# Fitting an antibody to a Rothia AAA family ATPase

The target is an AAA family ATPase from Rothia, possibly just one domain of the protein. The antibody site spans a short strand, the loop leading into it and several neighbouring helices, which together offer exposed backbone, hydrophobic side chains and charged groups.

Target sequence: MITLVTGAPASGKSTYVRYHAKPGDVIIDLDKIKEFARGDEKLAARLRTAFENRMHTLTQDVWVVRTLTNPADRELYIRRHHVARVVELRAPGEILHSRARGRGDSQEVHEVIDRWLDQNPEMGSTPER

The binder is an antibody Fv, starting from: VH: EVQLQQSGAELVKPGASVKLSCTASGFSLLSLSTHWVKQRPEKGLEWIGRIISLVEFAKYDPKFQDKATITADTSSNTAYLQLSSLTSEDTAVYYCAGDWENYLDYWGQGTTLTVSS VL: DIQMTQSPASLSASVGETVTITCRASGNIGRHLAWYQQKQGKSPQLLVYNANNLADGVPSRFSGSGSGTQYSLKINSLQPEDFGSYYCQHSVGFRATFGGGTKLEIK

This is the structural model for those sequences.
Amino acid sequence: MITLVTGAPASGKSTYVRYHAKPGDVIIDLDKIKEFARGDEKLAARLRTAFENRMHTLTQDVWVVRTLTNPADRELYIRRHHVARVVELRAPGEILHSRARGRGDSQEVHEVIDRWLDQNPEMGSTPER
Amino acid sequence: EVQLQQSGAELVKPGASVKLSCTASGFSLLSLSTHWVKQRPEKGLEWIGRIISLVEFAKYDPKFQDKATITADTSSNTAYLQLSSLTSEDTAVYYCAGDWENYLDYWGQGTTLTVSS
Amino acid sequence: DIQMTQSPASLSASVGETVTITCRASGNIGRHLAWYQQKQGKSPQLLVYNANNLADGVPSRFSGSGSGTQYSLKINSLQPEDFGSYYCQHSVGFRATFGGGTKLEIK
Repeated sequence: MITLVTGAPASGKSTYVRYHAKPGDVIIDLDKIKEFARGDEKLAARLRTAFENRMHTLTQDVWVVRTLTNPADRELYIRRHHVARVVELRAPGEILHSRARGRGDSQEVHEVIDRWLDQNPEMGSTPER
Repeated sequence: EVQLQQSGAELVKPGASVKLSCTASGFSLLSLSTHWVKQRPEKGLEWIGRIISLVEFAKYDPKFQDKATITADTSSNTAYLQLSSLTSEDTAVYYCAGDWENYLDYWGQGTTLTVSS
Repeated sequence: DIQMTQSPASLSASVGETVTITCRASGNIGRHLAWYQQKQGKSPQLLVYNANNLADGVPSRFSGSGSGTQYSLKINSLQPEDFGSYYCQHSVGFRATFGGGTKLEIK
């Protein structure tokens, strides 16, 4: 079974997986590939593909960690990889930015937080017409 | 709750090979990236290389590329470091270490390797 | 490959003093830098990650700082248990490259 854990940077995705994954579960953090590859986009793409191909061959339960800011991209990801469960982590913007500052994250991370919140409004929020 | 247990001390002759082991408990090696680190007596830490077991991706420091081979057996939850053509310069403590967050937050206890005539 | 230059190689200080250890990277590492403490006869332990975040259980007298190519570890009001060796390490490029280390000894 593949569980997708998604949410803005600093939303607690890694912590959530640590508390809920059972011994023997496989954790795949795809947000970290870009950091590992640092400037080698071809290597980053190859490793991401290798991880995603390998996760379909596993008999264990799999936890996939990805920010997936754009909801359409997230929906395509869920269909393409037969994601059985989605966990979306949310926190107020001020908390996310505070955590990111405490981690020493770049201004680019703060921009991703803002875009994530803009593109993923809370359920039940309906603008007036 | 993650523990890395390393194999016992080794005494080997120059020219031989040795295979050191590192067994994880409390979590799957498929979820960890395993690193090997060398420390000679009274010397600093030298990164040998790493393996991402899930995709069998290994990367080495160029200094160790012809000396070391890092493998993993995910069925036994064990990573291995093989060192070949041993010399006295290979006498050291060897650590395995695991990372989830781009830093080494889990360390084995170390394995002492002595290469002596 | 990005190399790490750590200084000083050794440092003598008294309990209660403040010390600073520095690391310079040969290229920008984007704050992907950790500090480790190793006491005599023990495995290294993570002290600071992402340049300035303390690992769990690390006393607040430790602080990390820096960006780009220059990084520092500061230890305020040294305690007896702080003596040992310290290493910086970058994690860029699927590597874990260590600095040369700093041995902190009691004066």

Every structure and binding effect here comes from computation, not from experiment. Binder residues carry HC or LC for heavy or light chain, and residues without a prefix belong to the target. Numbering runs sequentially along each chain instead of following an antibody scheme. Each variant is built on the running best and compared with it.

## The strand edge and the light chain rim

We begin with HC S28N and HC L30M, both in CDR-H1. The serine only grazes D25, while the leucine rests against V26. Carrying these edits, the binder is predicted to interact with the target more strongly than the starting design does, and it becomes the running best.

HC N28 hydrogen bonds to the backbone of P23 and G24, and HC M30 reaches L58 as well as V26, although a salt bridge between HC D105 and R18 disappears. Pinning CDR-H1 to exposed backbone may explain the gain, but the edits cannot be credited separately.

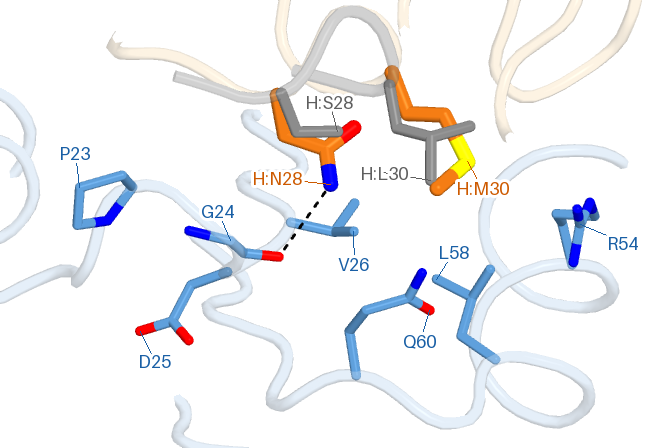
HC S28N and HC L30M beside P23, G24, V26 and L58, with old side chains in gray, new ones in orange and target residues in blue. Throughout, dashed lines are the polar contacts of just the one model drawn; the text follows the consensus of the predictions, so the two can differ.

Next come LC N52K and LC V92L, at positions that skim the G102 to G104 stretch and R38, respectively. Per the model, the pair probably leaves recognition of the target intact, and the running best stands. The lysine now leans on G102 and the leucine on R38. Such contacts at the rim likely remain too exposed to add much.

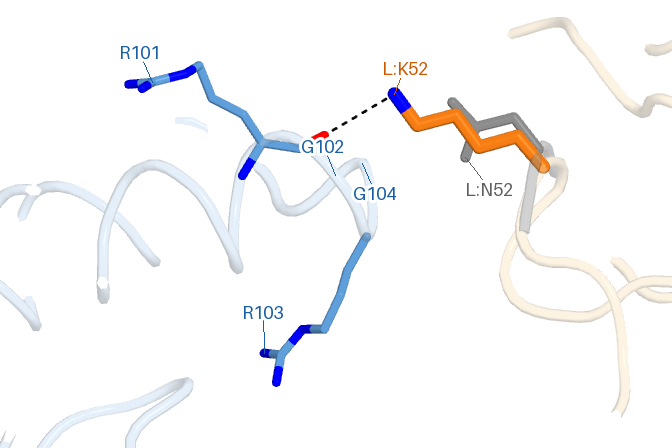
LC N52K near target residues R101 to G104.

HC G26A and LC I29M alter residues in faint contact with P23 and R38, respectively. The modelled interface after these edits is plausibly as stable as before, so neither is kept. The alanine still only brushes P23, the methionine has no lasting partner, and LC R31 gains a hydrogen bond to the R103 backbone. Both edited positions seem peripheral.

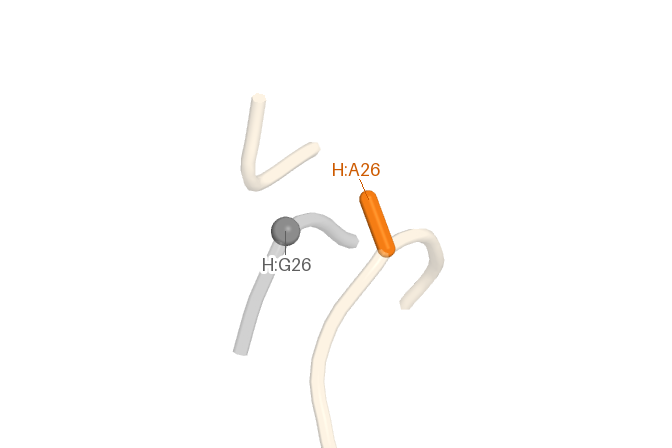
HC G26A, with no target residue close enough to be drawn.

## Around R18, E35 and F36

The following variant combines HC D105E with LC H32K. The aspartate is only loosely in touch with R18, and the histidine lies against E35 and R38. With these edits, the predicted interaction is stronger than that of the running best, and both are carried forward.

HC E105 forms a salt bridge with R18, and LC K32 forms one with E35. HC F27 also settles against I27. Glutamate reaches one methylene farther than aspartate, and lysine is more reliably positive than histidine, so better charge pairing is the likely reason. Either bridge could be doing most of the work.

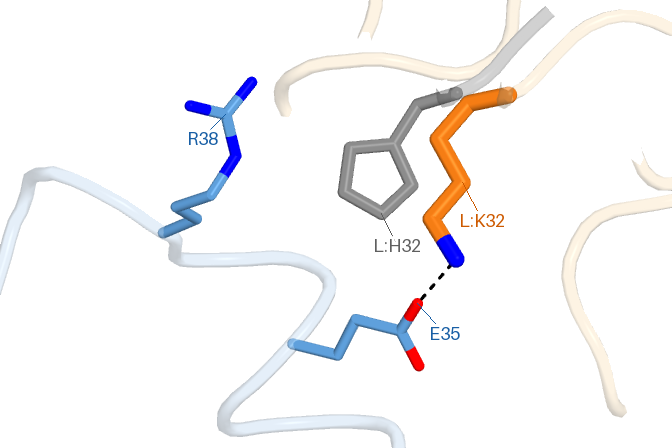
LC H32K next to E35 and R38.

HC S31L and HC N102L put leucine in place of small polar residues. The serine sits against I27 and hydrogen bonds to its backbone, while the asparagine contacts F36. Per the model, the pair probably impairs recognition severely, and it is dropped.

No reliable binding arrangement emerges, so there are no new contacts to read. Leucine cannot supply the serine's side-chain hydrogen bond and may crowd the strand, though the edit at HC 102 could also be responsible.

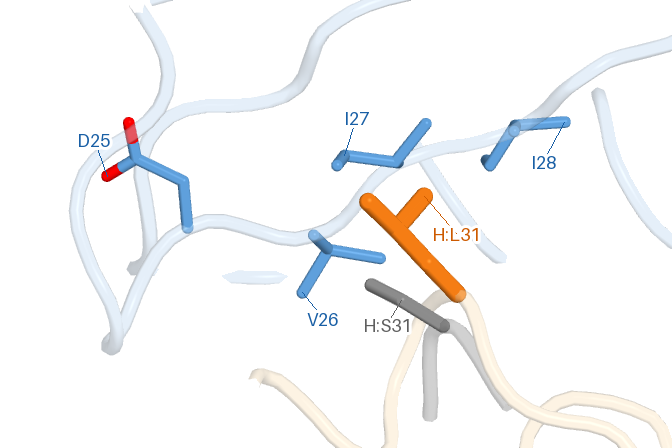
HC S31L near D25, V26, I27 and I28, with the variant laid onto the earlier design's pose.

## The hydrophobic helical face

HC G26A returns, this time with LC F94V. The glycine grazes P23, and the phenylalanine spreads across F36, A37, L43 and L47. The interface after these edits is plausibly just as stable in the prediction, and the running best is unchanged.

The alanine remains marginal, and the valine keeps only F36. Meanwhile, HC R50 and HC I52 move into contact with F36, which may make up for the missing ring.

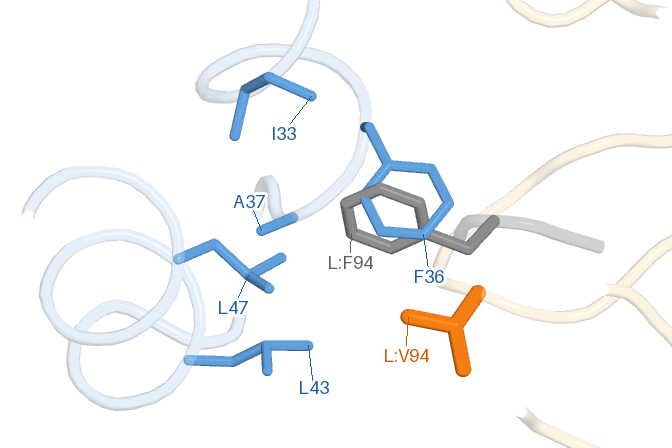
LC F94V facing I33, F36, A37, L43 and L47.

HC T34I changes a residue with no steady target contact, and HC V55I enlarges one that touches A50 and F51. Carrying both, the binder is expected to interact more weakly than the running best, so they are set aside.

Neither isoleucine finds a new partner. HC F57 loses L43, while HC S31 gains a hydrogen bond to the D25 backbone and LC V92 meets R38. Extra bulk might nudge the loops out of position, but these mixed changes do not clearly explain the result.

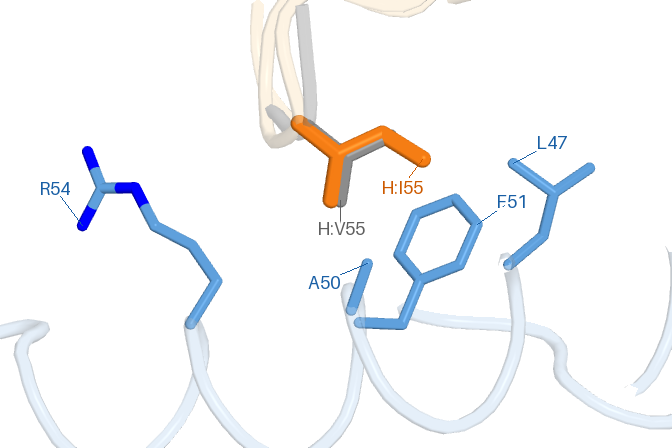
HC V55I beside L47, A50, F51 and R54.

HC I52L is a lone edit in CDR-H2, where the isoleucine lies against F51. Per the model, it probably enhances recognition of the target, and it joins the running best.

The leucine touches the same F51, so the contacts alone do not account for the gain. Leucine has the same volume as isoleucine but branches farther from the backbone, which may let it sit more comfortably against the ring.

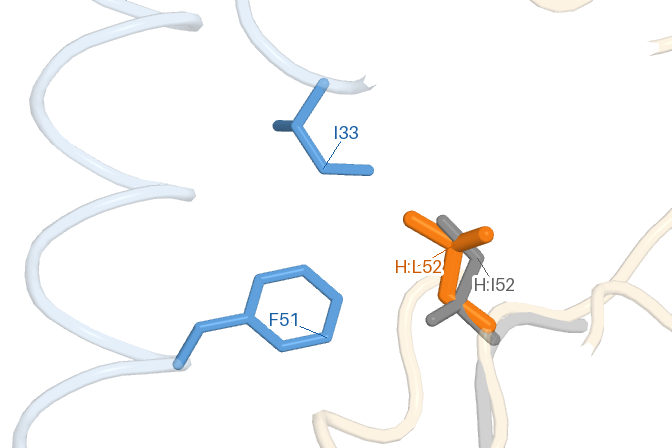
HC I52L next to I33 and F51.

## Where CDR-H3, CDR-L3 and CDR-H2 meet the target

Now HC W100E is paired with LC F94L. The tryptophan lies against R18 and I27, with a backbone hydrogen bond to K32, and the phenylalanine covers F36, A37 and L47. The predicted interface after these edits is plausibly far less stable, and the variant is discarded.

HC E100 keeps the backbone bond and, along with HC E101, forms a salt bridge with R18. However, it lets go of I27, and HC Y106 loses its hydrogen bond to R18. LC L94 holds only F36, through side-chain contact and a backbone hydrogen bond. Since valine was tolerated at LC 94, suspicion falls on the glutamate, which may be costly to bury in an already acidic loop.

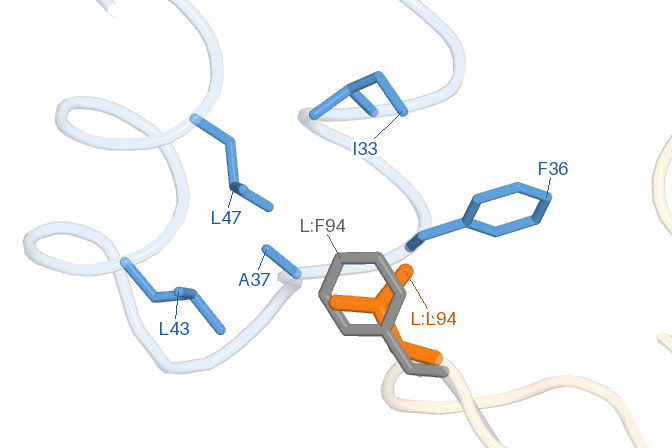
LC F94L facing I33, F36, A37, L43 and L47.

HC L54Q and LC G93R bring in polar side chains. The leucine nestles among I28, F51, R54 and L58, with its backbone hydrogen bonded to R54, while the glycine just brushes F36. With this pair, the computed interaction is much weaker than that of the running best, which stays in place.

The glutamine retains only F51, and the arginine finds no stable partner. The surroundings shift too: HC L52 trades F51 for F36, and LC K32 swaps its E35 salt bridge for a hydrogen bond to the R103 backbone. A polar amide in a hydrophobic pocket is a likely cause, though the arginine may contribute.

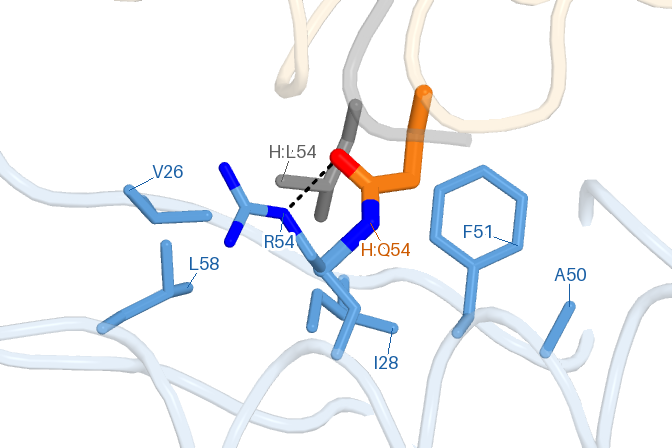
HC L54Q among V26, I28, F51, R54 and L58.

HC W100L, on its own, revisits the tryptophan that touches R18 and I27 and hydrogen bonds to K32 through its backbone. Per the model, it probably leaves recognition intact, and the running best keeps its tryptophan.

The leucine gives up I27 but preserves the R18 contact and the backbone bond. The large ring thus seems dispensable, which supports the idea that charge was the trouble with glutamate here.

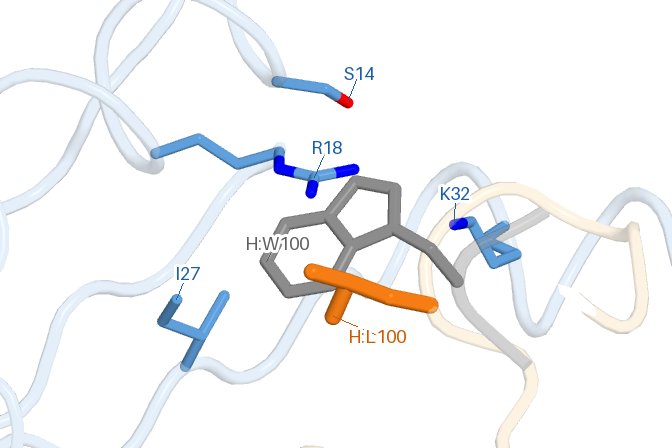
HC W100L near S14, R18, I27 and K32.

## Along CDR-H1 and its neighbouring loops

HC M30G removes a side chain that contacts V26 and L58, while LC G93L adds one where glycine skims F36. The interface after these edits is plausibly about as stable as before in the model, and neither is adopted.

HC G30 only grazes I27, and HC N28 loses its hydrogen bond to G24. LC L93 touches A37 and forms a backbone hydrogen bond with F36. Gains and losses may cancel, or both positions may simply be permissive.

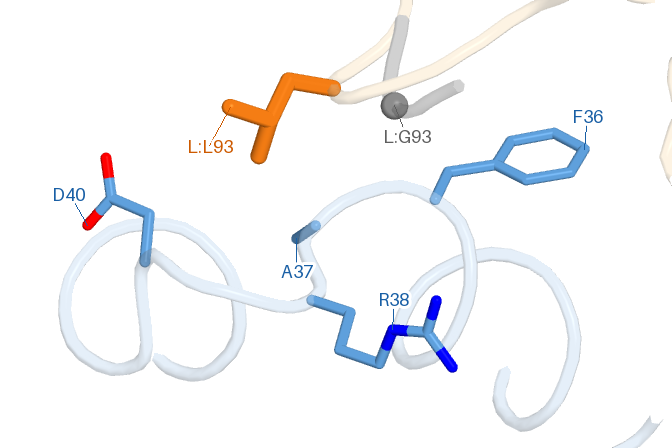
LC G93L beside F36, A37, R38 and D40.

HC F27D and HC E105P replace a phenylalanine now in light contact with P23 and the glutamate paired with R18. Carrying them, the binder has a weaker predicted interaction than the running best, so both are left behind.

Neither new residue engages the target, and contacts fall away between HC M30 and L58, HC S31 and I27, and HC W100 and R18. Proline removes the salt bridge and restricts the backbone, while losing the phenylalanine could loosen CDR-H1. Either might explain the wider slippage.

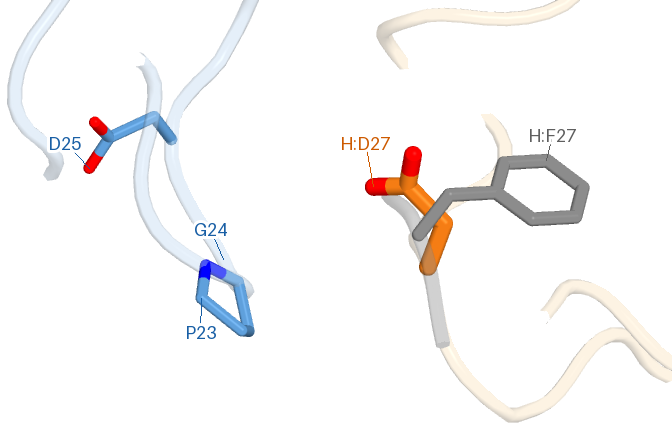
HC F27D near P23, G24 and D25.

## Around F36 and F51

HC E101G and HC N102H sit side by side in CDR-H3. The glutamate has glancing contacts with S14, K32 and F36, and the asparagine rests on F36. Per the model, recognition probably survives unchanged, and the running best remains.

The glycine faintly touches K32, and the histidine merely brushes R18. Neither original side chain appears essential.

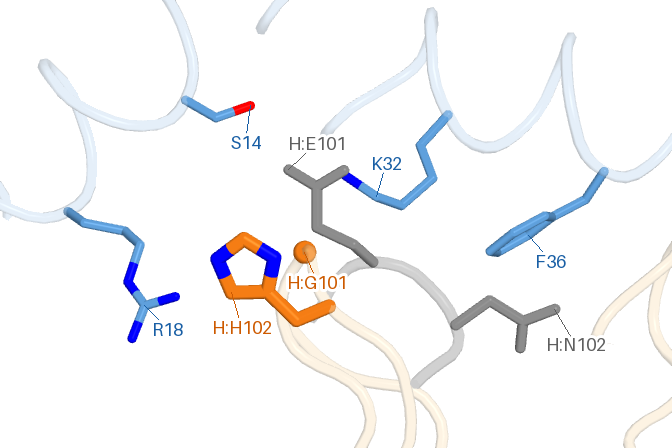
HC E101G and HC N102H near S14, R18, K32 and F36.

HC N102H appears again with HC M30A, changing the residues that meet F36 and the V26/L58 pair, respectively. The modelled interface is plausibly as stable as before, and the edits are not kept.

This time the histidine contacts F36 and E35 and hydrogen bonds to the latter, while the alanine retains only V26. With glycine and alanine both tolerated at HC 30, reaching L58 from there looks optional.

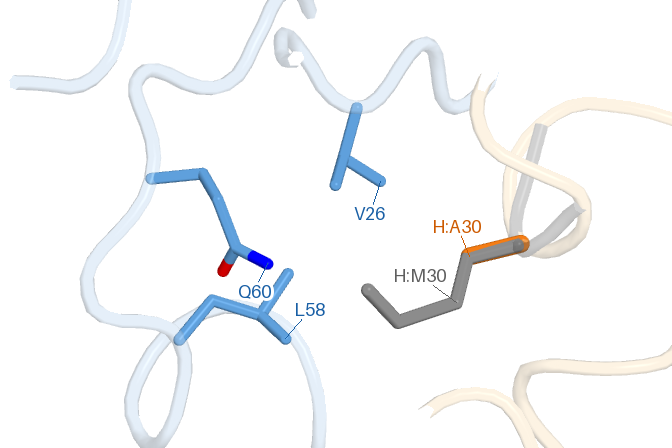
HC M30A beside V26, L58 and Q60.

HC L52F and HC L54F enlarge the leucine against F51 and the one among I28, F51, R54 and L58. With both rings, the binder is predicted to interact more weakly than the running best, and the leucines stay.

The old contacts persist, with HC F52 adding I33 and F36, and HC F54 adding V26 and M55. Touching more residues need not mean fitting better: one or both rigid rings may crowd a space that suits leucine.

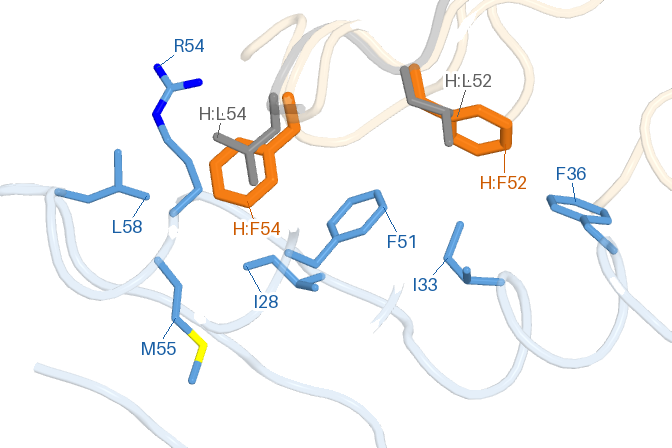
HC L52F and HC L54F among I28, I33, F36, F51, R54, M55 and L58.

## The assembled interface

The best design carries HC S28N, HC L30M, HC I52L, HC D105E and LC H32K. Its interface is modelled with confidence, and its predicted binding is far better than that of the starting design.

Its sequence is: VH: EVQLQQSGAELVKPGASVKLSCTASGFNLMSLSTHWVKQRPEKGLEWIGRILSLVEFAKYDPKFQDKATITADTSSNTAYLQLSSLTSEDTAVYYCAGDWENYLEYWGQGTTLTVSS VL: DIQMTQSPASLSASVGETVTITCRASGNIGRKLAWYQQKQGKSPQLLVYNANNLADGVPSRFSGSGSGTQYSLKINSLQPEDFGSYYCQHSVGFRATFGGGTKLEIK

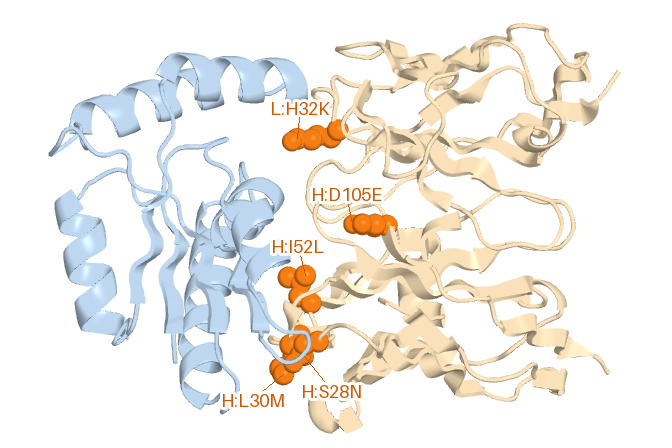
The whole final complex, with the target in pale blue, the binder in pale orange and side chains that differ from the start as orange spheres.

## What this target wants from a binder

The predictions favor medium-sized hydrophobic side chains around F51. Leucine at HC 52 has the clearest support, coming from a single edit. Leucine at HC 54 fills the neighbouring pocket, with valine at HC 55 alongside. LC F94 covers the F36 patch, though a smaller residue can serve.

Along the strand and its loop, they favor compact polar residues that hydrogen bond to target backbone, namely HC N28 and HC S31. They also favor long, complementary charges, with HC E105 facing R18 and LC K32 facing E35. HC 100 accepts tryptophan or leucine, while HC 26, HC 30 and HC 101 appear forgiving.

The things to avoid all come from paired edits, so they are less certain: extra bulk at HC 31 or around F51, a polar residue at HC 54, an acid at HC 100, and giving up HC F27 or the salt bridge from HC 105. Across this site, the predictions reward fit and well-placed charge more than sheer contact.